# Fitting an antibody to a DUF6894 domain

How does an antibody cover a hydrophobic patch surrounded by negative charge? This site on the DUF6894 domain-containing protein from Microvirga sets leucines and aromatic rings among aspartates and glutamates, so a binder meets two very different kinds of chemistry side by side.

Target sequence: MRYYFHLTNGHDAIRDEEGTEVSDTQAALTSAMEAIEELRASDPSYSEDWQGWRLEIVDSAGRLIQALPLVDSASH

Starting antibody Fv: VH: EVQLVESGGGVVQPGRSLRLSCAASEFNFSYYSMHWVRQAPGKGLEWVALISNDGSEKYYADSVKGRFTISRDNSKNTLYLQMNSLRAEDTAVYYCARGHSGTELRLLDRIVWGQGTTVTVSS VL: EIVMTQSPAFMSATPGDKVNISCKASQDIYRRLNWYQQKPGEAAIFIIQEASVRAPGISPRFSGSGYGTDFTLTINNIESEDAAYYFCLQHKEDPWTFGGGTKVEIK

All structures here, and all judgments of whether a change strengthens, weakens or preserves binding, come from computation rather than measurement. Antibody residues are marked HC (heavy chain) or LC (light chain), and unmarked residues belong to the target. Numbering runs sequentially along each chain. Each mutant is built on the current lead, the best design so far, and compared with it.

## The heavy-chain loops

Problem: HC Tyr31 rests against Glu38, and HC Glu104 against Thr20. What happens with HC Y31F and HC E104Q together?

Solution: Predicted binding is improved, and this mutant becomes the current lead. HC Phe31 touches both Glu38 and Ser42, HC Gln104 trades Thr20 for a hydrogen bond to Ser31, and LC Val53 picks up Asp12. Shedding a negative charge may suit this acidic target, though neither change is tested alone.

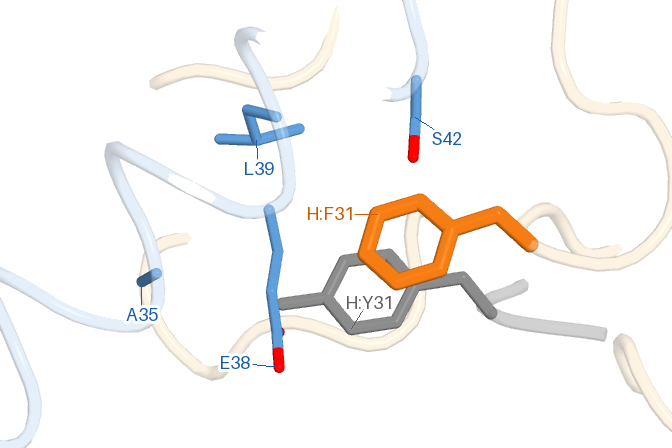
HC Y31F beside Glu38, Leu39 and Ser42, with the old side chain gray, the new one orange and target residues blue. Each close-up shows one of several predicted models, with close polar atoms joined by dashes; the description keeps to bonds found in a majority of the models.

Problem: HC Glu26 only grazes Pro44. Does shortening it with HC E26D matter?

Solution: Predicted binding is essentially unchanged, and the current lead stays. HC Asp26 grazes Pro44 too, and presumably one acid serves as well as another at so loose a contact.

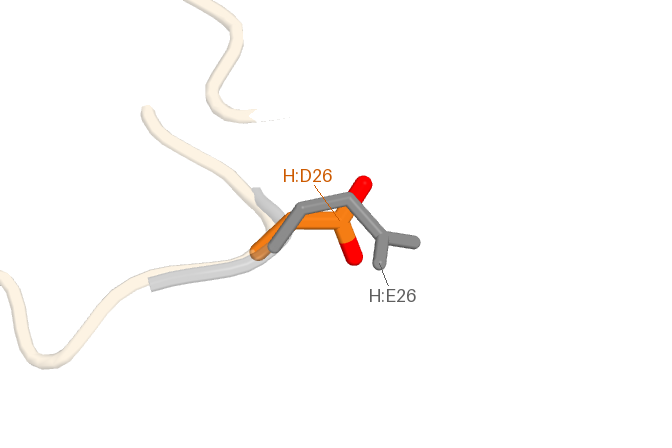
HC E26D, with no target residue near enough to draw.

Problem: HC Tyr32 brushes Leu39, Ser42 and Asp43, while HC Leu105 nestles against Phe5, Ala35 and Leu55. What do HC Y32F and HC L105P do?

Solution: The modelled interaction gets weaker. HC Phe32 merely brushes Glu38, and HC Pro105 exchanges Leu55 for Ala32. The antibody shifts, gaining salt bridges to Glu38 and Glu18 but losing the backbone hydrogen bond between HC Asn28 and Ser42. Proline may distort CDR-H3, although either change could be responsible.

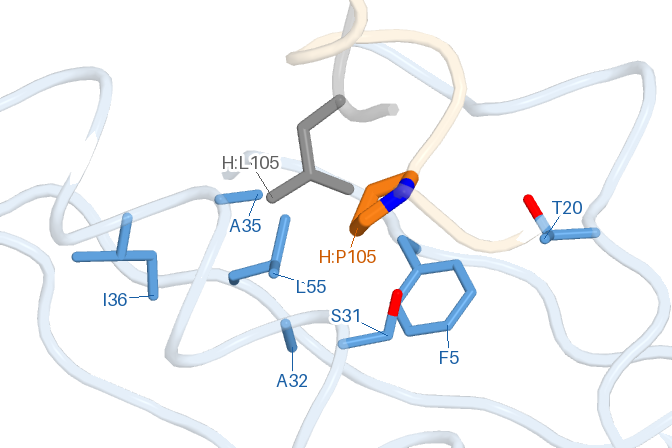
HC L105P among Phe5, Ala32, Ala35 and Leu55.

Problem: HC Phe27 lightly touches Ser42 and Pro44, and HC Leu108 sits among Leu7, Leu39, Trp50 and Leu70. How does HC F27L with HC L108Q fare?

Solution: The pair is expected to reduce affinity greatly, and no reliable bound arrangement emerges. A polar amide in that hydrophobic pocket is the likelier cause, but the lost ring could matter too.

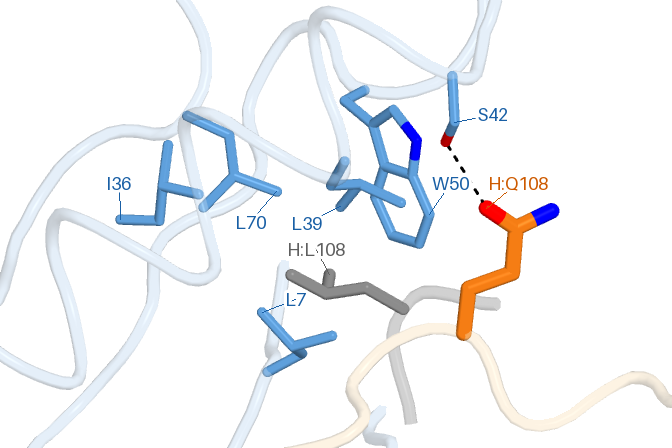
HC L108Q amid Leu7, Leu39, Trp50 and Leu70.

## Along the target's helix

Problem: HC Phe31 lies against Glu38 and Ser42, and HC Ser101 just reaches Leu39. What follows from HC F31R plus HC S101Q?

Solution: Predicted binding is sharply reduced. Arginine could in principle pair with Glu38, but the complex is too uncertain for its contacts to explain the result.

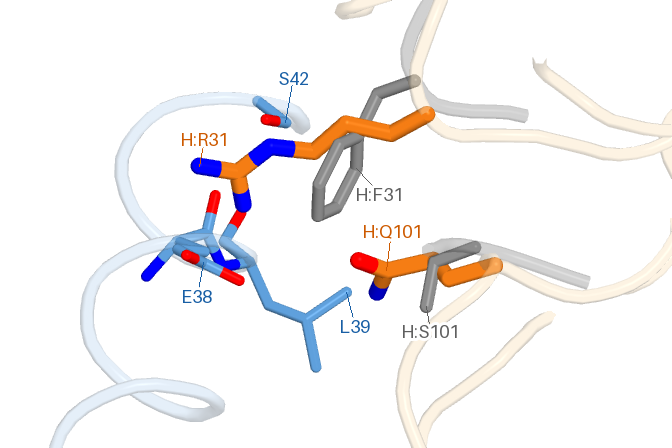
HC F31R and HC S101Q, laid onto the earlier design's pose near Glu38, Leu39 and Ser42.

Problem: Suppose HC Ser101, with its faint Leu39 contact, changes alone. What does HC S101E do?

Solution: It is predicted to diminish binding severely. HC Glu101 finds no steady partner, and the antibody moves, making new contacts through HC Leu105 and HC Leu107 while HC Asn28 and HC Phe31 let go of Ser42. Both longer replacements may lack room here, and glutamate may also be repelled by the acidic target.

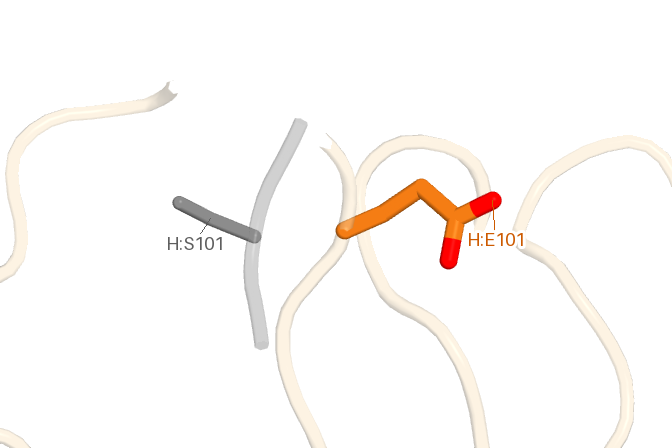
HC S101E, with the old binder laid onto the new pose and no target residue near enough to draw.

## The acidic rim and the hydrophobic center

Problem: HC Asn28 touches Ser42 and shares a backbone hydrogen bond with it, while LC Tyr30 lies across Glu17 and Glu18. What comes of HC N28F with LC Y30K?

Solution: The modelled interaction gets much weaker, with no dependable placement of the antibody. Lysine's complementary charge apparently cannot make up for losing the asparagine, the tyrosine or both.

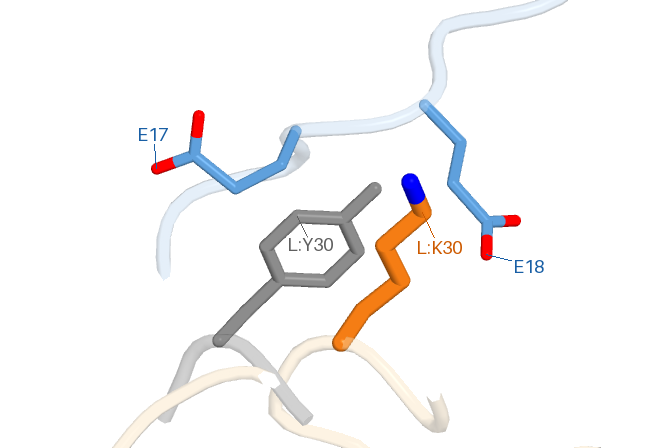
LC Y30K beside Glu17 and Glu18.

Problem: HC Leu108 occupies the pocket of Leu7, Leu39, Trp50 and Leu70, and LC Arg31 forms a salt bridge with Glu17. What about HC L108R and LC R31A?

Solution: Expected affinity drops steeply, and the binding geometry is unresolved. Burying a charge and removing a salt bridge could each be costly, and this mutant cannot separate them.

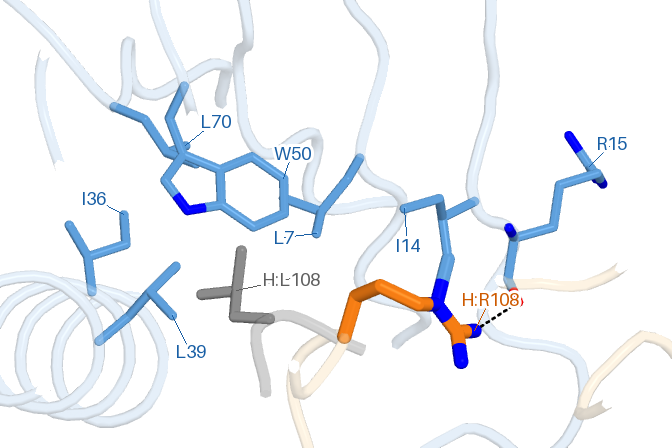
HC L108R among Leu7, Leu39, Trp50 and Leu70.

Problem: HC Leu105 contacts Phe5, Ala35 and Leu55, and LC Val53 contacts Asp12, Ile14 and Trp53. Where do HC L105A and LC V53K take the design?

Solution: Predicted binding is reduced. HC Ala105 keeps only Phe5, while LC Lys53 touches Ile14 and Trp50 and forms a salt bridge with Asp49. The antibody shifts, gaining some contacts elsewhere but parting HC Asn28 and HC Phe31 from Ser42. The lost packing plausibly outweighs the new charge pair.

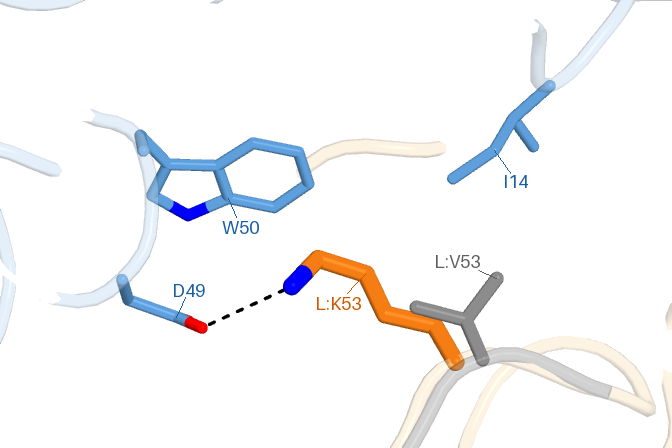
LC V53K near Ile14, Asp49 and Trp50, with the old binder laid onto the new pose.

Problem: HC Phe27 skims Ser42 and Pro44, and HC Leu107 leans on Ile14 and Asp16. What is the effect of HC F27E with HC L107I?

Solution: Together they are predicted to diminish binding greatly, leaving no trustworthy structure to inspect. The ring may support CDR-H1 from within, or isoleucine's branch near the backbone may fit poorly.

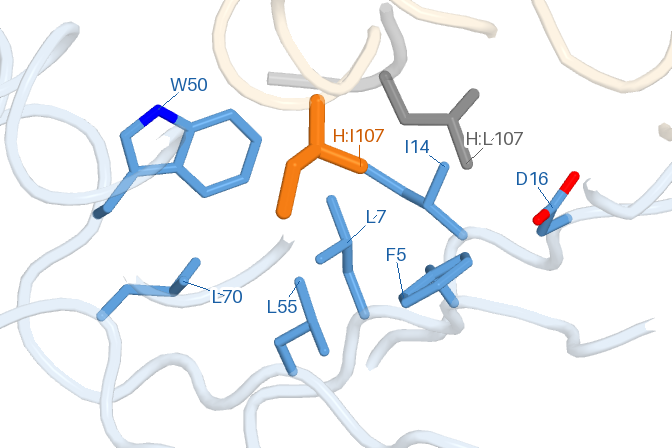
HC L107I, laid onto the earlier design's pose near Leu7, Ile14 and Asp16.

## Within CDR-H3

Problem: HC Gln104 makes a hydrogen bond to Ser31. How does HC Q104Y compare?

Solution: This change is expected to enhance affinity and joins the current lead. HC Tyr104 keeps the Ser31 hydrogen bond, adds one to the backbone of Ala32, and packs against Phe5, Thr20, Ser31 and Ala35. Tyrosine probably suits this mixed surface by offering both a broad ring and a polar hydroxyl.

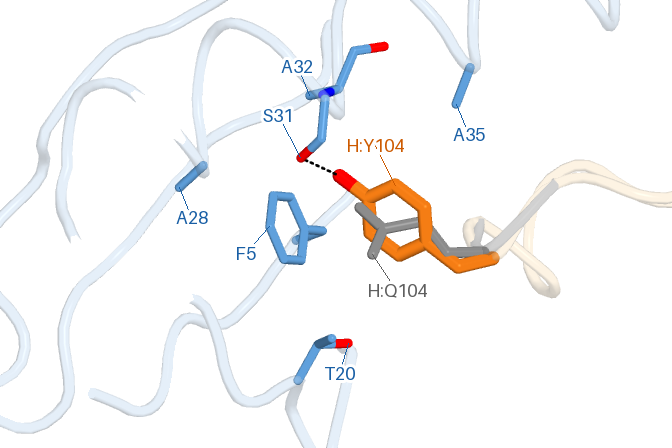
HC Q104Y among Phe5, Thr20, Ser31, Ala32 and Ala35.

Problem: HC Asp109 makes only glancing contact with Leu39. What does HC D109V bring?

Solution: Predicted binding is greatly reduced, and the model settles on no clear complex. So slight a contact does not explain this; perhaps the aspartate helps hold the loop in shape.

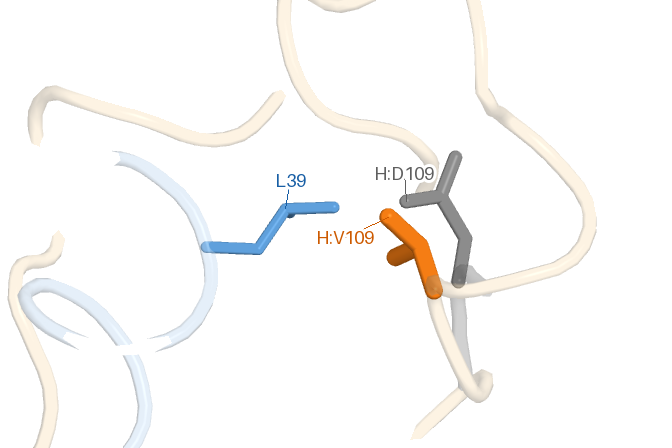
HC D109V beside Leu39.

Problem: HC Leu105 meets Phe5, Ala35 and Leu55. What if HC L105F puts a ring there?

Solution: The modelled interaction gets far weaker, and its geometry becomes doubtful. Considered alongside the proline and alanine mutants, this suggests a space matched to leucine's size and shape.

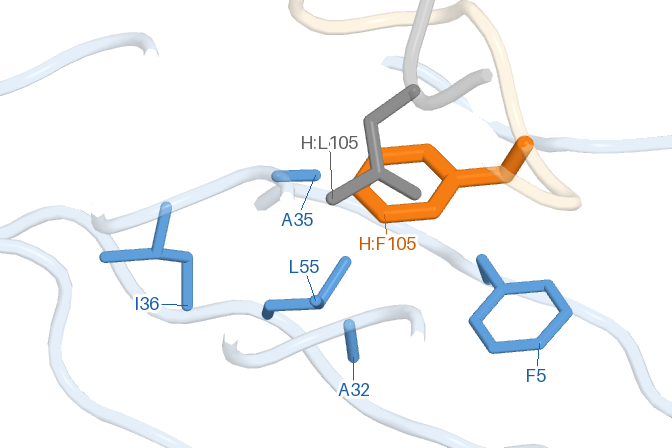
HC L105F among Phe5, Ala35, Ile36 and Leu55.

## The light-chain loops

Problem: In the current lead, LC Arg32 forms a salt bridge with Glu18. What results from LC R32N?

Solution: It is expected to reduce affinity. LC Asn32 has no lasting target contact, probably because it lacks both the reach and the charge of arginine.

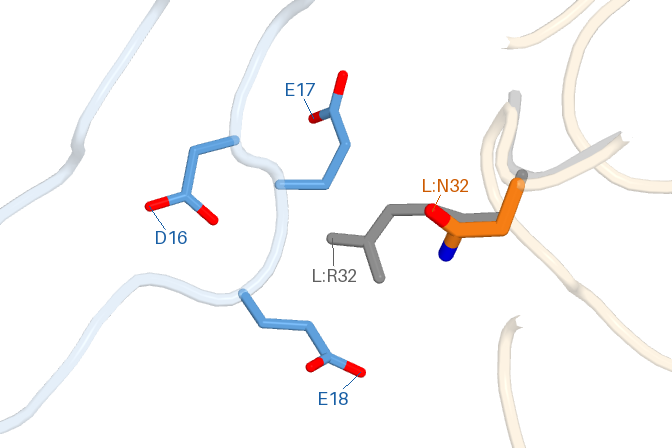
LC R32N near Asp16, Glu17 and Glu18.

Problem: LC Val53 sits against Asp12, Ile14 and Trp53. How does LC V53H fare?

Solution: Predicted binding falls sharply, and the antibody cannot be placed with confidence. As the lysine mutant also hints, this spot may prefer a compact, nonpolar side chain.

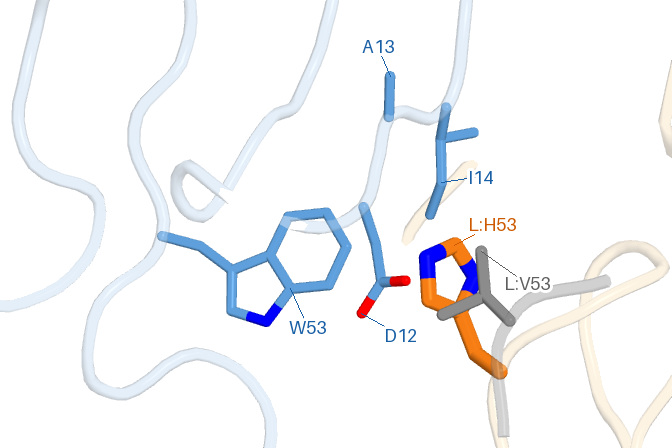
LC V53H, laid onto the earlier design's pose near Asp12, Ile14 and Trp53.

## The pocket and its flanks

Problem: HC Glu26 grazes Pro44, and HC Leu108 contacts Leu7, Leu39, Trp50 and Leu70. What do HC E26I and HC L108M do together?

Solution: They are predicted to boost binding, and both enter the current lead. HC Ile26 packs against Pro44, and HC Met108 keeps the pocket contacts while adding Tyr46, though HC Leu105 loses Leu55. Methionine is flexible and, unlike glutamine or arginine, nonpolar, so it may fill the pocket well. The gain could come from either change or both.

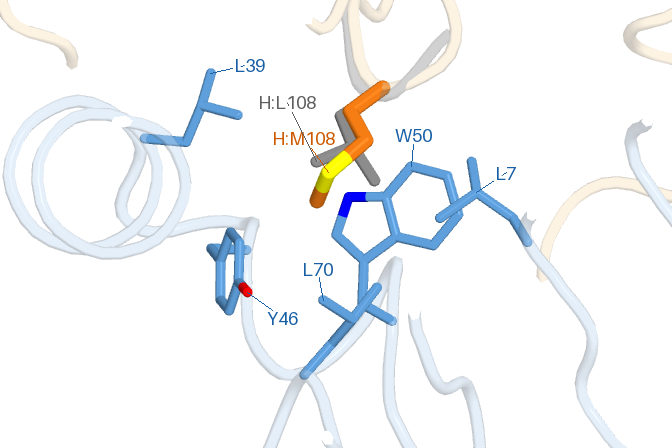
HC L108M among Leu7, Leu39, Tyr46, Trp50 and Leu70.

Problem: HC Asn28 holds Ser42 through packing and a backbone hydrogen bond, and LC Tyr30 covers Glu17 and Glu18. What happens with HC N28T and LC Y30G?

Solution: Expected affinity is much lower, with no convincing bound structure. Glycine removes the ring's packing, and threonine may alter the local backbone. These positions only ever change together, so their contributions remain entangled.

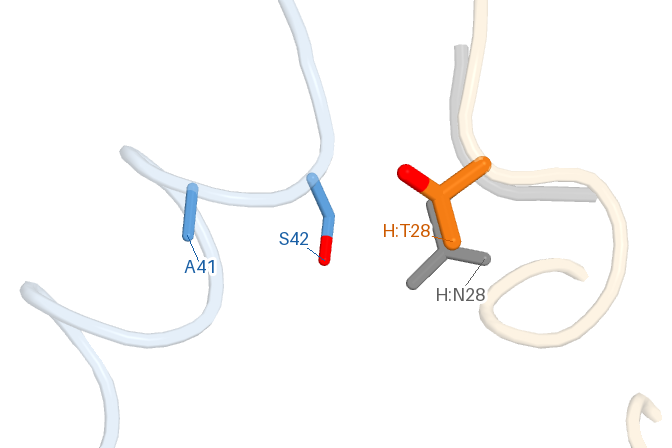
HC N28T, laid onto the earlier design's pose near Ala41 and Ser42.

## The whole interface

The best design carries HC E26I, HC Y31F, HC E104Y and HC L108M with an unchanged light chain. Its predicted binding is far better than that of the starting design, and its interface is modelled with confidence.

Final sequence: VH: EVQLVESGGGVVQPGRSLRLSCAASIFNFSFYSMHWVRQAPGKGLEWVALISNDGSEKYYADSVKGRFTISRDNSKNTLYLQMNSLRAEDTAVYYCARGHSGTYLRLMDRIVWGQGTTVTVSS VL: EIVMTQSPAFMSATPGDKVNISCKASQDIYRRLNWYQQKPGEAAIFIIQEASVRAPGISPRFSGSGYGTDFTLTINNIESEDAAYYFCLQHKEDPWTFGGGTKVEIK

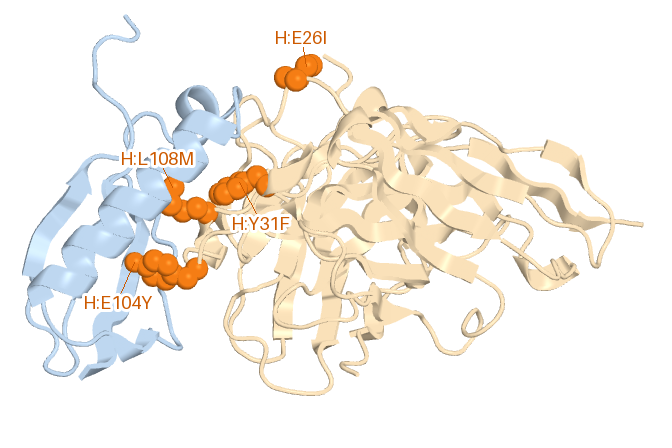
The final complex, with the target pale blue, the binder pale orange and side chains that differ from the start as orange spheres.

What does this target want from a binder? At the center, the predictions favor well-fitted hydrophobic side chains on CDR-H3: HC Met108 in the Trp50 pocket, HC Leu105 against Phe5 and HC Leu107 against Ile14. Beside them, HC Tyr104 combines packing with hydrogen bonds and is the one gain traced to a single change.

At the edges, they favor nonpolar HC Ile26 and HC Phe31, with HC Asn28 holding Ser42 and LC Tyr30 covering Glu17 and Glu18, although this evidence comes from paired changes. They also favor compact LC Val53 and keeping LC Arg32. Other arginines meet the acidic rim in the final model: HC Arg98 pairs with Asp43, HC Arg110 with Asp49, and LC Arg31 with Glu17.

The predictions argue against glutamate at HC 101, phenylalanine at HC 105, histidine at LC 53 and valine in place of HC Asp109. With less certainty, they also disfavor polar or charged side chains at HC 108. Although the target is acidic, every mutant that introduces a lysine or arginine, always alongside another change, has lower predicted binding, which suggests preserving the fit before adding charge.